# Nanobody design against a Roseobacteraceae LuxR-type domain

The target was a LuxR-type helix-turn-helix domain-containing protein from Roseobacteraceae, and the sequence used may be only one domain of it. The starting nanobody (VHH) sat against a helix and the loop that follows it, with its framework touching the target's N-terminal stretch. All structures and binding effects here were predicted by computer, and none was measured.

Target sequence: METISLNTFTPSHSNFVPVMAPGITPPDDLKPSLTRRETEVLTWVACGKSNGCIADILGISYHTVDTHIRRIMLKFDVVSRTTAAVKAAQLGMLPAV

Starting nanobody: QVQLQESGGGLVQPGGSLRLSCAASGSSFIIGIMGWYRQAPGKQRELVAAITRRGNAGYADSVKGRFTISRDNAKNTVYLQMNSLKPEDTAVYYCTALTLEDLRWYWGQGTQVTVSS

Backbone model:
């Protein structure tokens, strides 16, 4: 039960933050700092992959993926991994795979 | 460690309202996400609603427009206002909380909500 994803939520407000040009970073209160691994995990979330699938792709445990997702959700102040991926994409934080 | 105590459940007629409360207590924890799950007899536990510290909320499609989640950060308490209740809302409702320090989901014991004539 600790790994239940909140997959039915919609953002409660509009986040019209434009995608920033490379090398330009918005203020910290608008753009959370992600580790390399958190960025990798969130990139696969944006591709529609399940946590189990992400674990297989990255060669790490399901628990590790879930822990990254919890931290990502807290960093973006959201209740779902999908909302985090949308926000990150809007902020230009996700590389092309 | 965090303890969660639900209250406000009970028996109500269809179309009625209930307000659930859940207070978190324990050592100095910062609680990032609080929420509600429910489990009806013979069914899987399902997410109902969740809310962040800053007030960003999300809802299951089955309760949108009828349920409202809110929280009081000073009291570490989450609320679920349930309006226009239907027999399908009958379930045990569980409070949950995700803490910043240990990144664990904590769970309450549950409170019964019964919607019946």
């Amino acid at each position: 039960m600790e790994t239940i994803s909140l997959n039915t939520f919609t953002p409660s407000h509009s986040n019209f933050v434009p995608v920033m040009a490379p090398g330009i970073t918005p203020p910290d209160d608008l753009k959370p700092s992600l580790t390399r691994r958190e960025t990798e995990v969130l990139t696969w979330v944006a591709c529609g992959k399940s946590n189990g699938c992400i674990a297989d792709i990255l060669g790490i445990s399901y628990h590790t993926v879930d822990t990254h997702i919890r931290r990502i959700m807290l960093k973006f102040d959201v209740v779902s991994r999908t909302t985090a991926a949308v926000k990150a994409a809007q902020l230009g934080m996700l590389p092309a795979v | 460690q965090v303890q969660l105590q639900e209250s406000g459940g009970g028996l109500v007629q269809p179309g009625g309202s209930l307000r659930l409360s859940c207070a978190a207590s324990g050592s100095s924890f910062i609680i990032g996400i609080m929420g509600w799950y429910r489990q009806a007899p013979g069914k899987q536990r399902e997410l109902v609603a969740a809310i962040t510290r800053r007030g960003n909320a999300g809802y299951a499609d089955s309760v949108k427009g009828r349920f409202t989640i809110s929280r009081d950060n000073a009291k570490n308490t989450v609320y679920l206002q349930m309006n226009s209740l239907k027999p399908e809302d009958t379930a045990v409702y569980y409070c949950t909380a995700l803490t910043l320090e240990d990144l664990r989901w904590y769970w309450g014991q549950g409170t019964q909500v019964t919607v019946s004539s």

Numbering runs sequentially along each chain and does not follow an antibody scheme. Every replacement was made in the nanobody, on the best design up to that point, called the current lead.

## Step 1: G32K+Y59K+L103Q

Nanobody G32 and Y59 only grazed target L74 and F9, respectively. In CDR3, L103 lay against target R71 and hydrogen-bonded through its backbone to target R70. Versus the starting design, the variant was probably a far weaker binder. It had no reliable pose, and the loss could not be assigned to any one replacement.

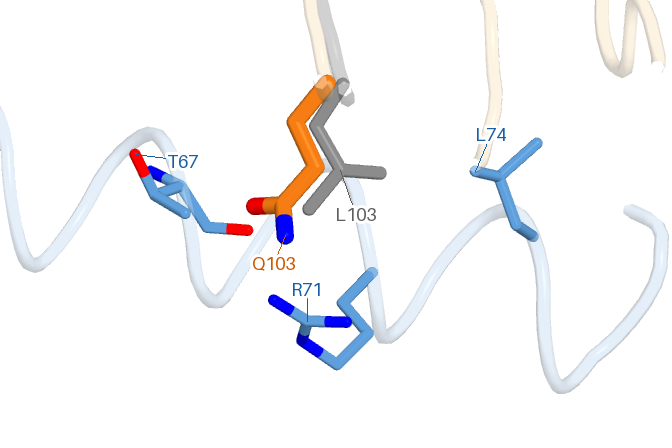
L103Q overlaid on the earlier pose near target T67, R71 and L74, with the old side chain gray, the new one orange and target residues blue. Only one of the repeated predictions is pictured each time, with dashes for its possible hydrogen bonds; a bond that most other predictions lack is treated as absent in the text.

## Step 2: R54E

R54 in CDR2 rested against target D77. When glutamate was put in its place, predicted affinity fell sharply. No dependable pose emerged, plausibly because a favorable positive charge had given way to a negative one beside the aspartate.

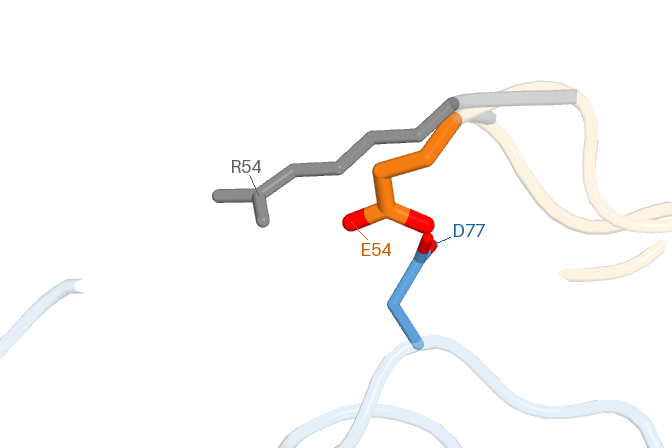
R54E overlaid on the earlier pose beside target D77.

## Step 3: I33V+A50G+L103F

Nanobody I33 covered target M73, L74 and V79, A50 touched target V79, and L103 met target R70 and R71. Here the three replacements greatly lowered predicted binding, leaving the pose uncertain. Trimming two side chains may have hollowed out the hydrophobic contact, but the bulkier phenylalanine could also have been responsible.

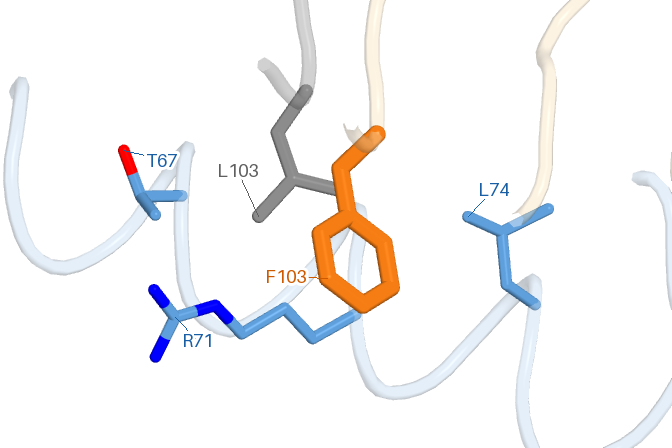
L103F with target T67, R71 and L74.

## Step 4: A50L+A57L+L98M

Nanobody A50 touched target V79, A57 brushed target T10, S12 and V79, and L98 lay on target R70 and L74. Versus the current lead, this variant was probably an equally good binder, and it was not kept.

In a shifted pose, nanobody L50 and M98 retained the same partners, L57 grazed only target V79, and W105 lost target R70. These positions seemed to accept larger hydrophobic residues together without profiting from them.

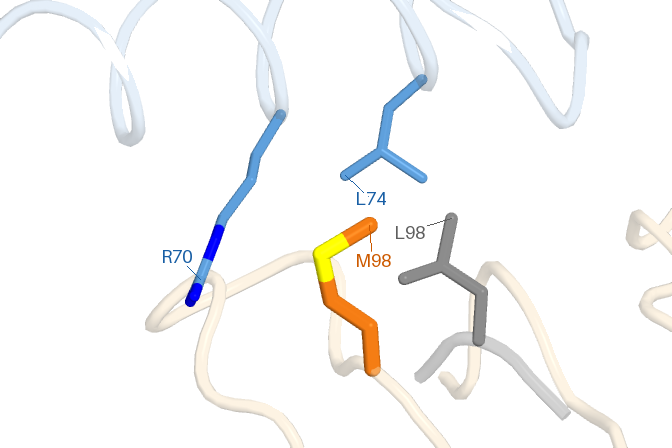
L98M with target R70 and L74.

## Step 5: T52Y

T52 in CDR2 hydrogen-bonded to target D77 and fitted against both D77 and V78. With tyrosine there, predicted affinity dropped steeply. The variant could not be placed with confidence. The ring was probably too large for a spot where a short side chain held its hydroxyl close to the aspartate.

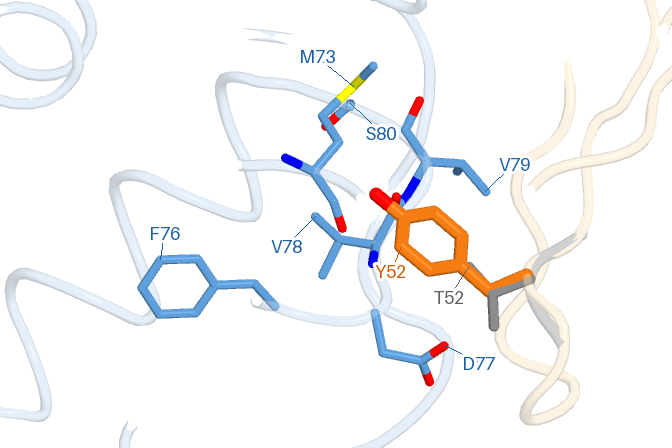
T52Y overlaid on the earlier pose near target M73 and the F76–S80 stretch.

## Step 6: L100E

L100 in CDR3 leaned on target L74. Here L100E raised predicted binding, and the variant became the current lead. The pose shifted and the glutamate still lay on target L74, presumably through its nonpolar stem. That contact alone did not explain the gain.

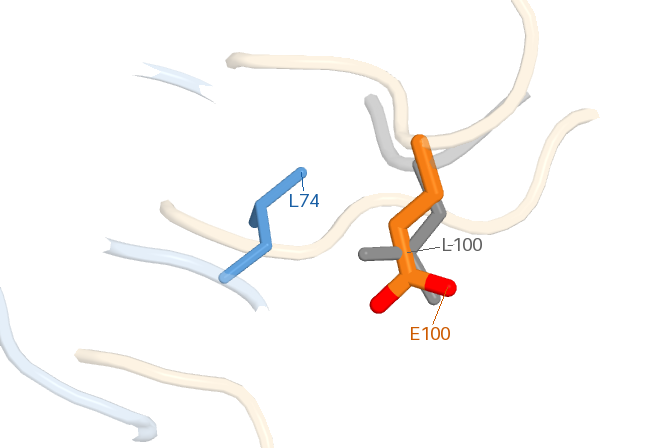
L100E beside target L74.

## Step 7: N56K+L98E+L103Q

Nanobody N56 hydrogen-bonded to both the side chain and the backbone of target D77. L98 covered target R70 and L74, while L103 contacted target R70 and R71. Against the current lead, the variant was probably much weaker.

No trustworthy pose was found. Lysine could not readily reproduce asparagine's bonding geometry, and two leucines had become polar, so any of the three changes may have contributed.

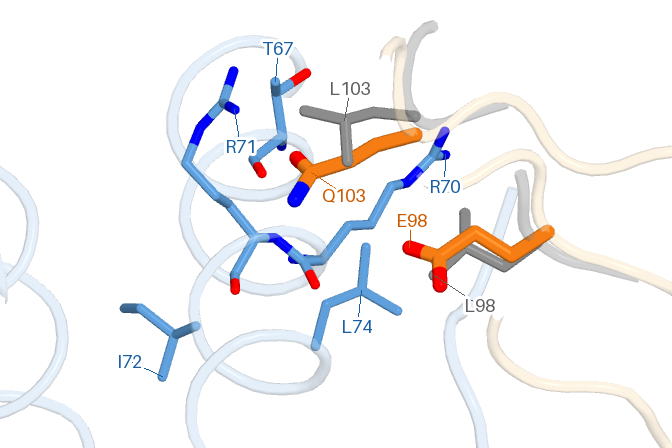
L103Q and L98E overlaid on the earlier pose near target T67, R70, R71 and L74.

## Step 8: R54I

Nanobody R54 still rested on target D77. When isoleucine went in, predicted affinity fell a long way, and the pose was unresolved. Since a neutral residue had fared badly just as an acidic one had, repulsion alone was an unlikely explanation. The arginine's positive charge or long reach probably mattered in itself.

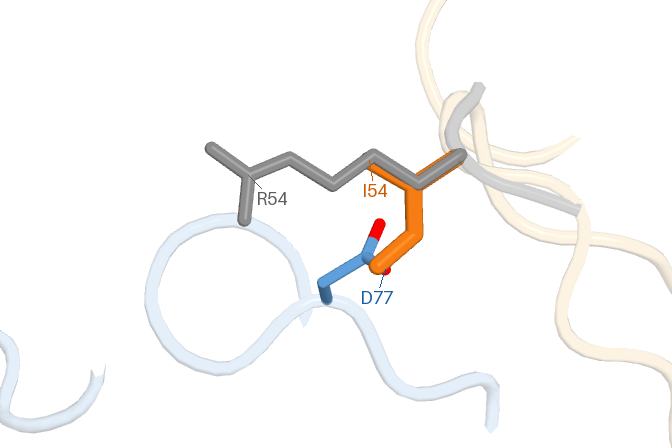
R54I overlaid on the earlier pose beside target D77.

## Step 9: G32K+A50L+L103S

Nanobody G32 skimmed target L74, A50 touched target V79, and L103 lay along target R70 and R71. This combination lowered predicted binding severely and gave no reliable pose. A50L had been tolerated among other changes in step 4, which cast more suspicion on the other two replacements.

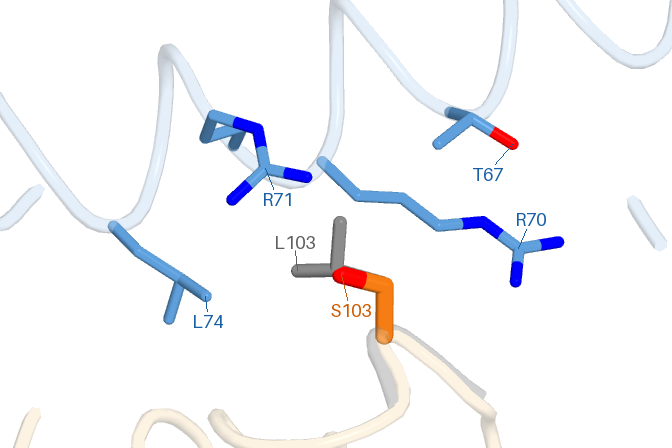
L103S overlaid on the earlier pose near target T67, R70, R71 and L74.

## Step 10: G58E

G58 in CDR2 made only slight contact with target V79. Versus the current lead, the G58E variant was probably the stronger binder, and it was carried forward.

The glutamate settled against target V79 and hydrogen-bonded to target T83, while the pose moved and nanobody W107 lost a contact with target M1. The gain likely came from filling empty space with a side chain that offered both a nonpolar stem and a polar tip.

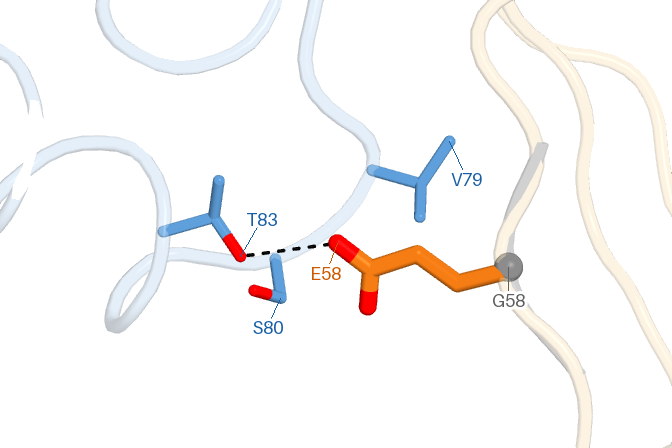
G58E in the new pose, with target V79, S80 and T83.

## Step 11: T52H

Nanobody T52 held its hydrogen bond to target D77 and its fit against target V78. Putting histidine there cut predicted affinity heavily, and no firm pose remained. Histidine and tyrosine can both form hydrogen bonds, so their shared result suggested that the position needed threonine's compact shape as well.

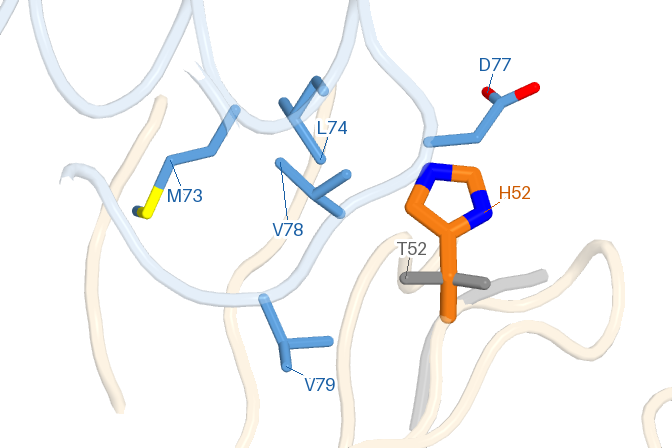
T52H with target M73, L74, D77, V78 and V79.

## Step 12: T99I+E101Q+R104E

In CDR3, T99 and E101 had no consistent target contact, and R104 just reached target R70. Here the trio raised predicted binding, and all three replacements passed into the current lead.

In the adjusted pose, nanobody E104 formed a salt bridge with target R70, Q101 brushed target A21 and P22, and I99 stayed without a steady partner. Nanobody R54 also gained a backbone hydrogen bond to target D77. Turning a like-charged pair into an attractive one was a plausible cause, but R104E was not tested alone.

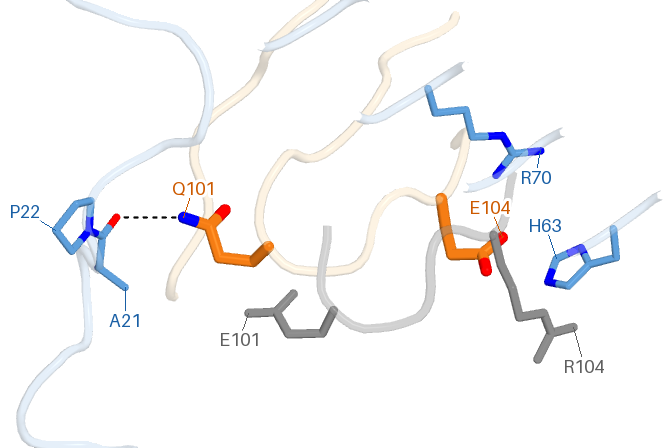
R104E and E101Q with target A21, P22, H63 and R70.

## Step 13: I31V

I31 in CDR1 had no lasting contact with the target. The I31V variant was probably about as good a binder as the current lead, and it was set aside. The valine likewise found no partner, which would explain the indifference, although a pose shift brought nanobody S28 against target M20.

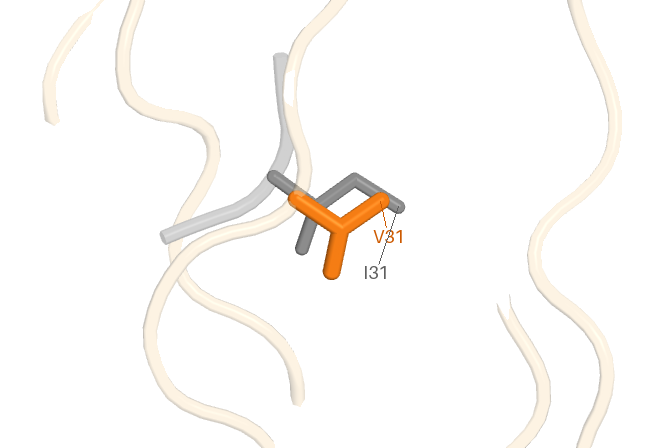
I31V, with no target residue close enough to be drawn.

## Step 14: L103S

By now nanobody L103 nestled against target I24, T67, R70 and R71, with its backbone bonded to R70. When serine replaced it, predicted affinity fell.

The backbone bond survived, but the side-chain packing vanished. As the pose shifted, nanobody I33 and E100 lost target L74 and R54 lost its backbone bond to target D77, though E58 gained a hydrogen bond to target S80. The leucine probably helped seat the wider interface.

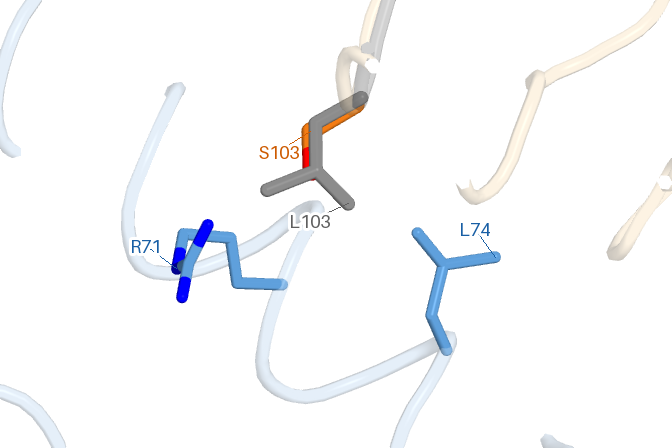
L103S in the new pose, near target R71 and L74.

## Step 15: S28V

S28 in CDR1 did not regularly touch the target. Here S28V kept predicted binding steady and was not adopted. The valine also lacked a steady contact, suggesting a peripheral position. With the pose shifted, nanobody R54 picked up a hydrogen bond to the backbone of target P26, to no clear benefit.

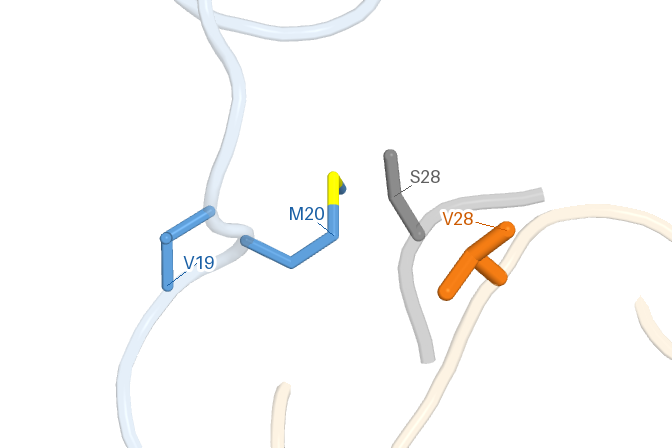
S28V near target V19 and M20.

## Step 16: W105Y

W105 in CDR3 lay against target R70. Versus the current lead, the tyrosine variant was probably an equally good binder, so tryptophan stayed. Tyrosine kept that contact, although the pose moved and nanobody R54 lost its backbone bond to target D77. Either aromatic ring seemed able to cover the arginine.

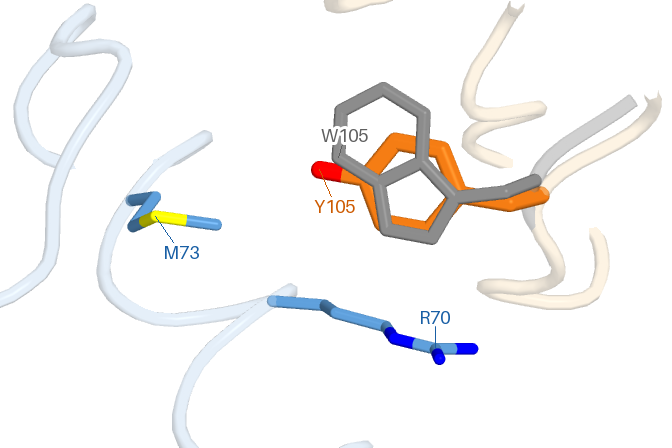
W105Y with target R70 and M73.

## Step 17: G32K

G32 in CDR1 lightly touched target L74. With lysine introduced on its own, predicted affinity fell sharply.

The lysine pressed against target L74 and the pose changed. Nanobody R54 lost its backbone bond to target D77, while E58 gained a bond to target S80. These contacts did not explain so large a drop, but lysine may have crowded the site or disturbed a loop shape that needed glycine. G32K might therefore have contributed to the losses in steps 1 and 9.

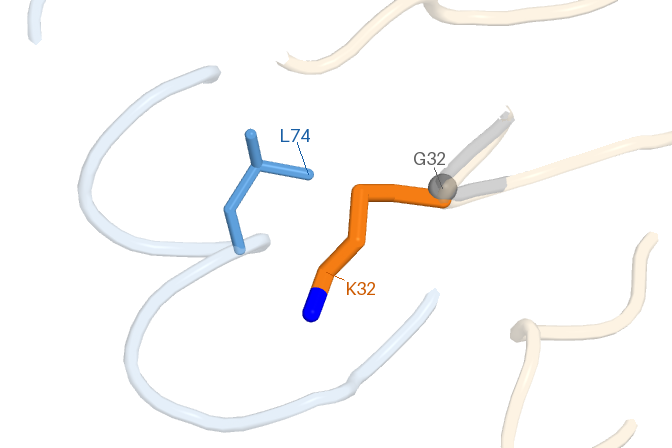
G32K in the new pose, beside target L74.

## Step 18: I30T+E58G+E100L

Nanobody I30 skimmed target M20–G23, and E58 engaged target V79 and T83. E100 now lay against target G23, I24 and L74, hydrogen-bonding to the backbones of I24 and T25 and to the T25 side chain. Here the replacements, two of them reversions, lowered predicted binding greatly.

Nanobody T30 had no steady contact, G58 merely grazed target V79, and L100 kept only target L74. In the shifted pose, nanobody R54 lost its backbone bond to target D77 and L103 no longer packed against target R70. Losing both glutamates' hydrogen bonds was the likely cause, consistent with steps 6 and 10, though the individual effects were not separated.

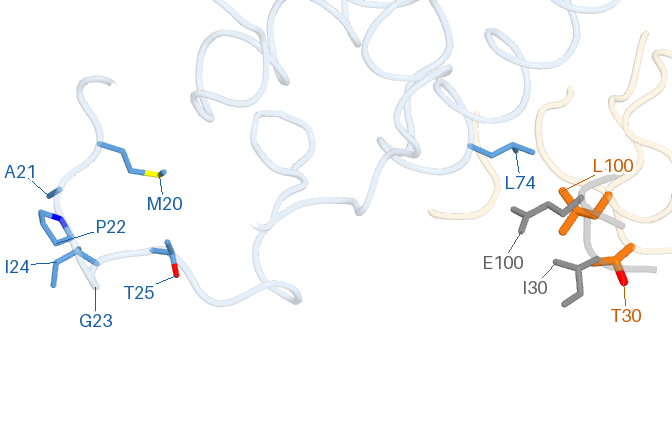
E100L and I30T with the target's M20–T25 stretch and L74.

## The final design

The best design was the lead from step 12, carrying G58E+T99I+L100E+E101Q+R104E. It had a confidently modelled interface and was predicted to bind far better than the start.

Final nanobody: QVQLQESGGGLVQPGGSLRLSCAASGSSFIIGIMGWYRQAPGKQRELVAAITRRGNAEYADSVKGRFTISRDNAKNTVYLQMNSLKPEDTAVYYCTALIEQDLEWYWGQGTQVTVSS

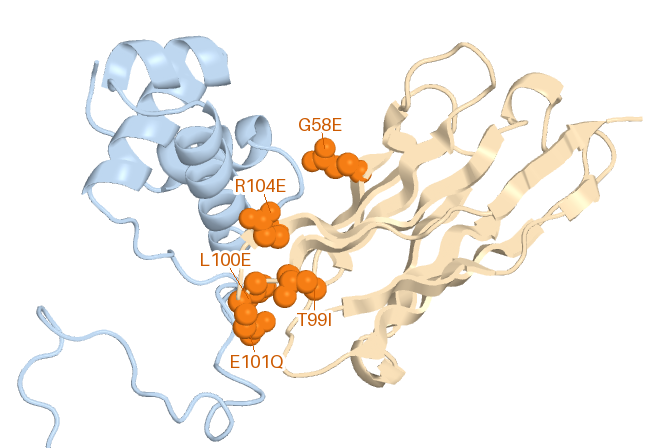
The whole final complex, with the target pale blue, the nanobody pale orange and side chains that differ from the start shown as orange spheres.

## What the target wanted from a binder

The predictions favored a hydrophobic center, with nanobody I33, A50 and L98 covering target M73, L74 and V79, and L103 lying between target I24 and the helix at T67–R71. Around target D77 they favored a compact hydrogen-bonding T52, accompanied by N56, and a long, basic R54, which in the final model also formed a salt bridge with target D29.

Glutamates suited three nanobody positions: 58 reached target T83, 100 bonded to target I24 and T25, and 104 paired with target R70, although its benefit was seen only in combination. Tryptophan or tyrosine served at nanobody position 105. The starting framework contacts with the target's N-terminus were absent from the final interface.

In the nanobody, the predictions argued against rings at 52, acidic or hydrophobic substitutes at 54, lysine in place of G32 and shrinking L103 to serine. Valine at 28 or 31 made little difference.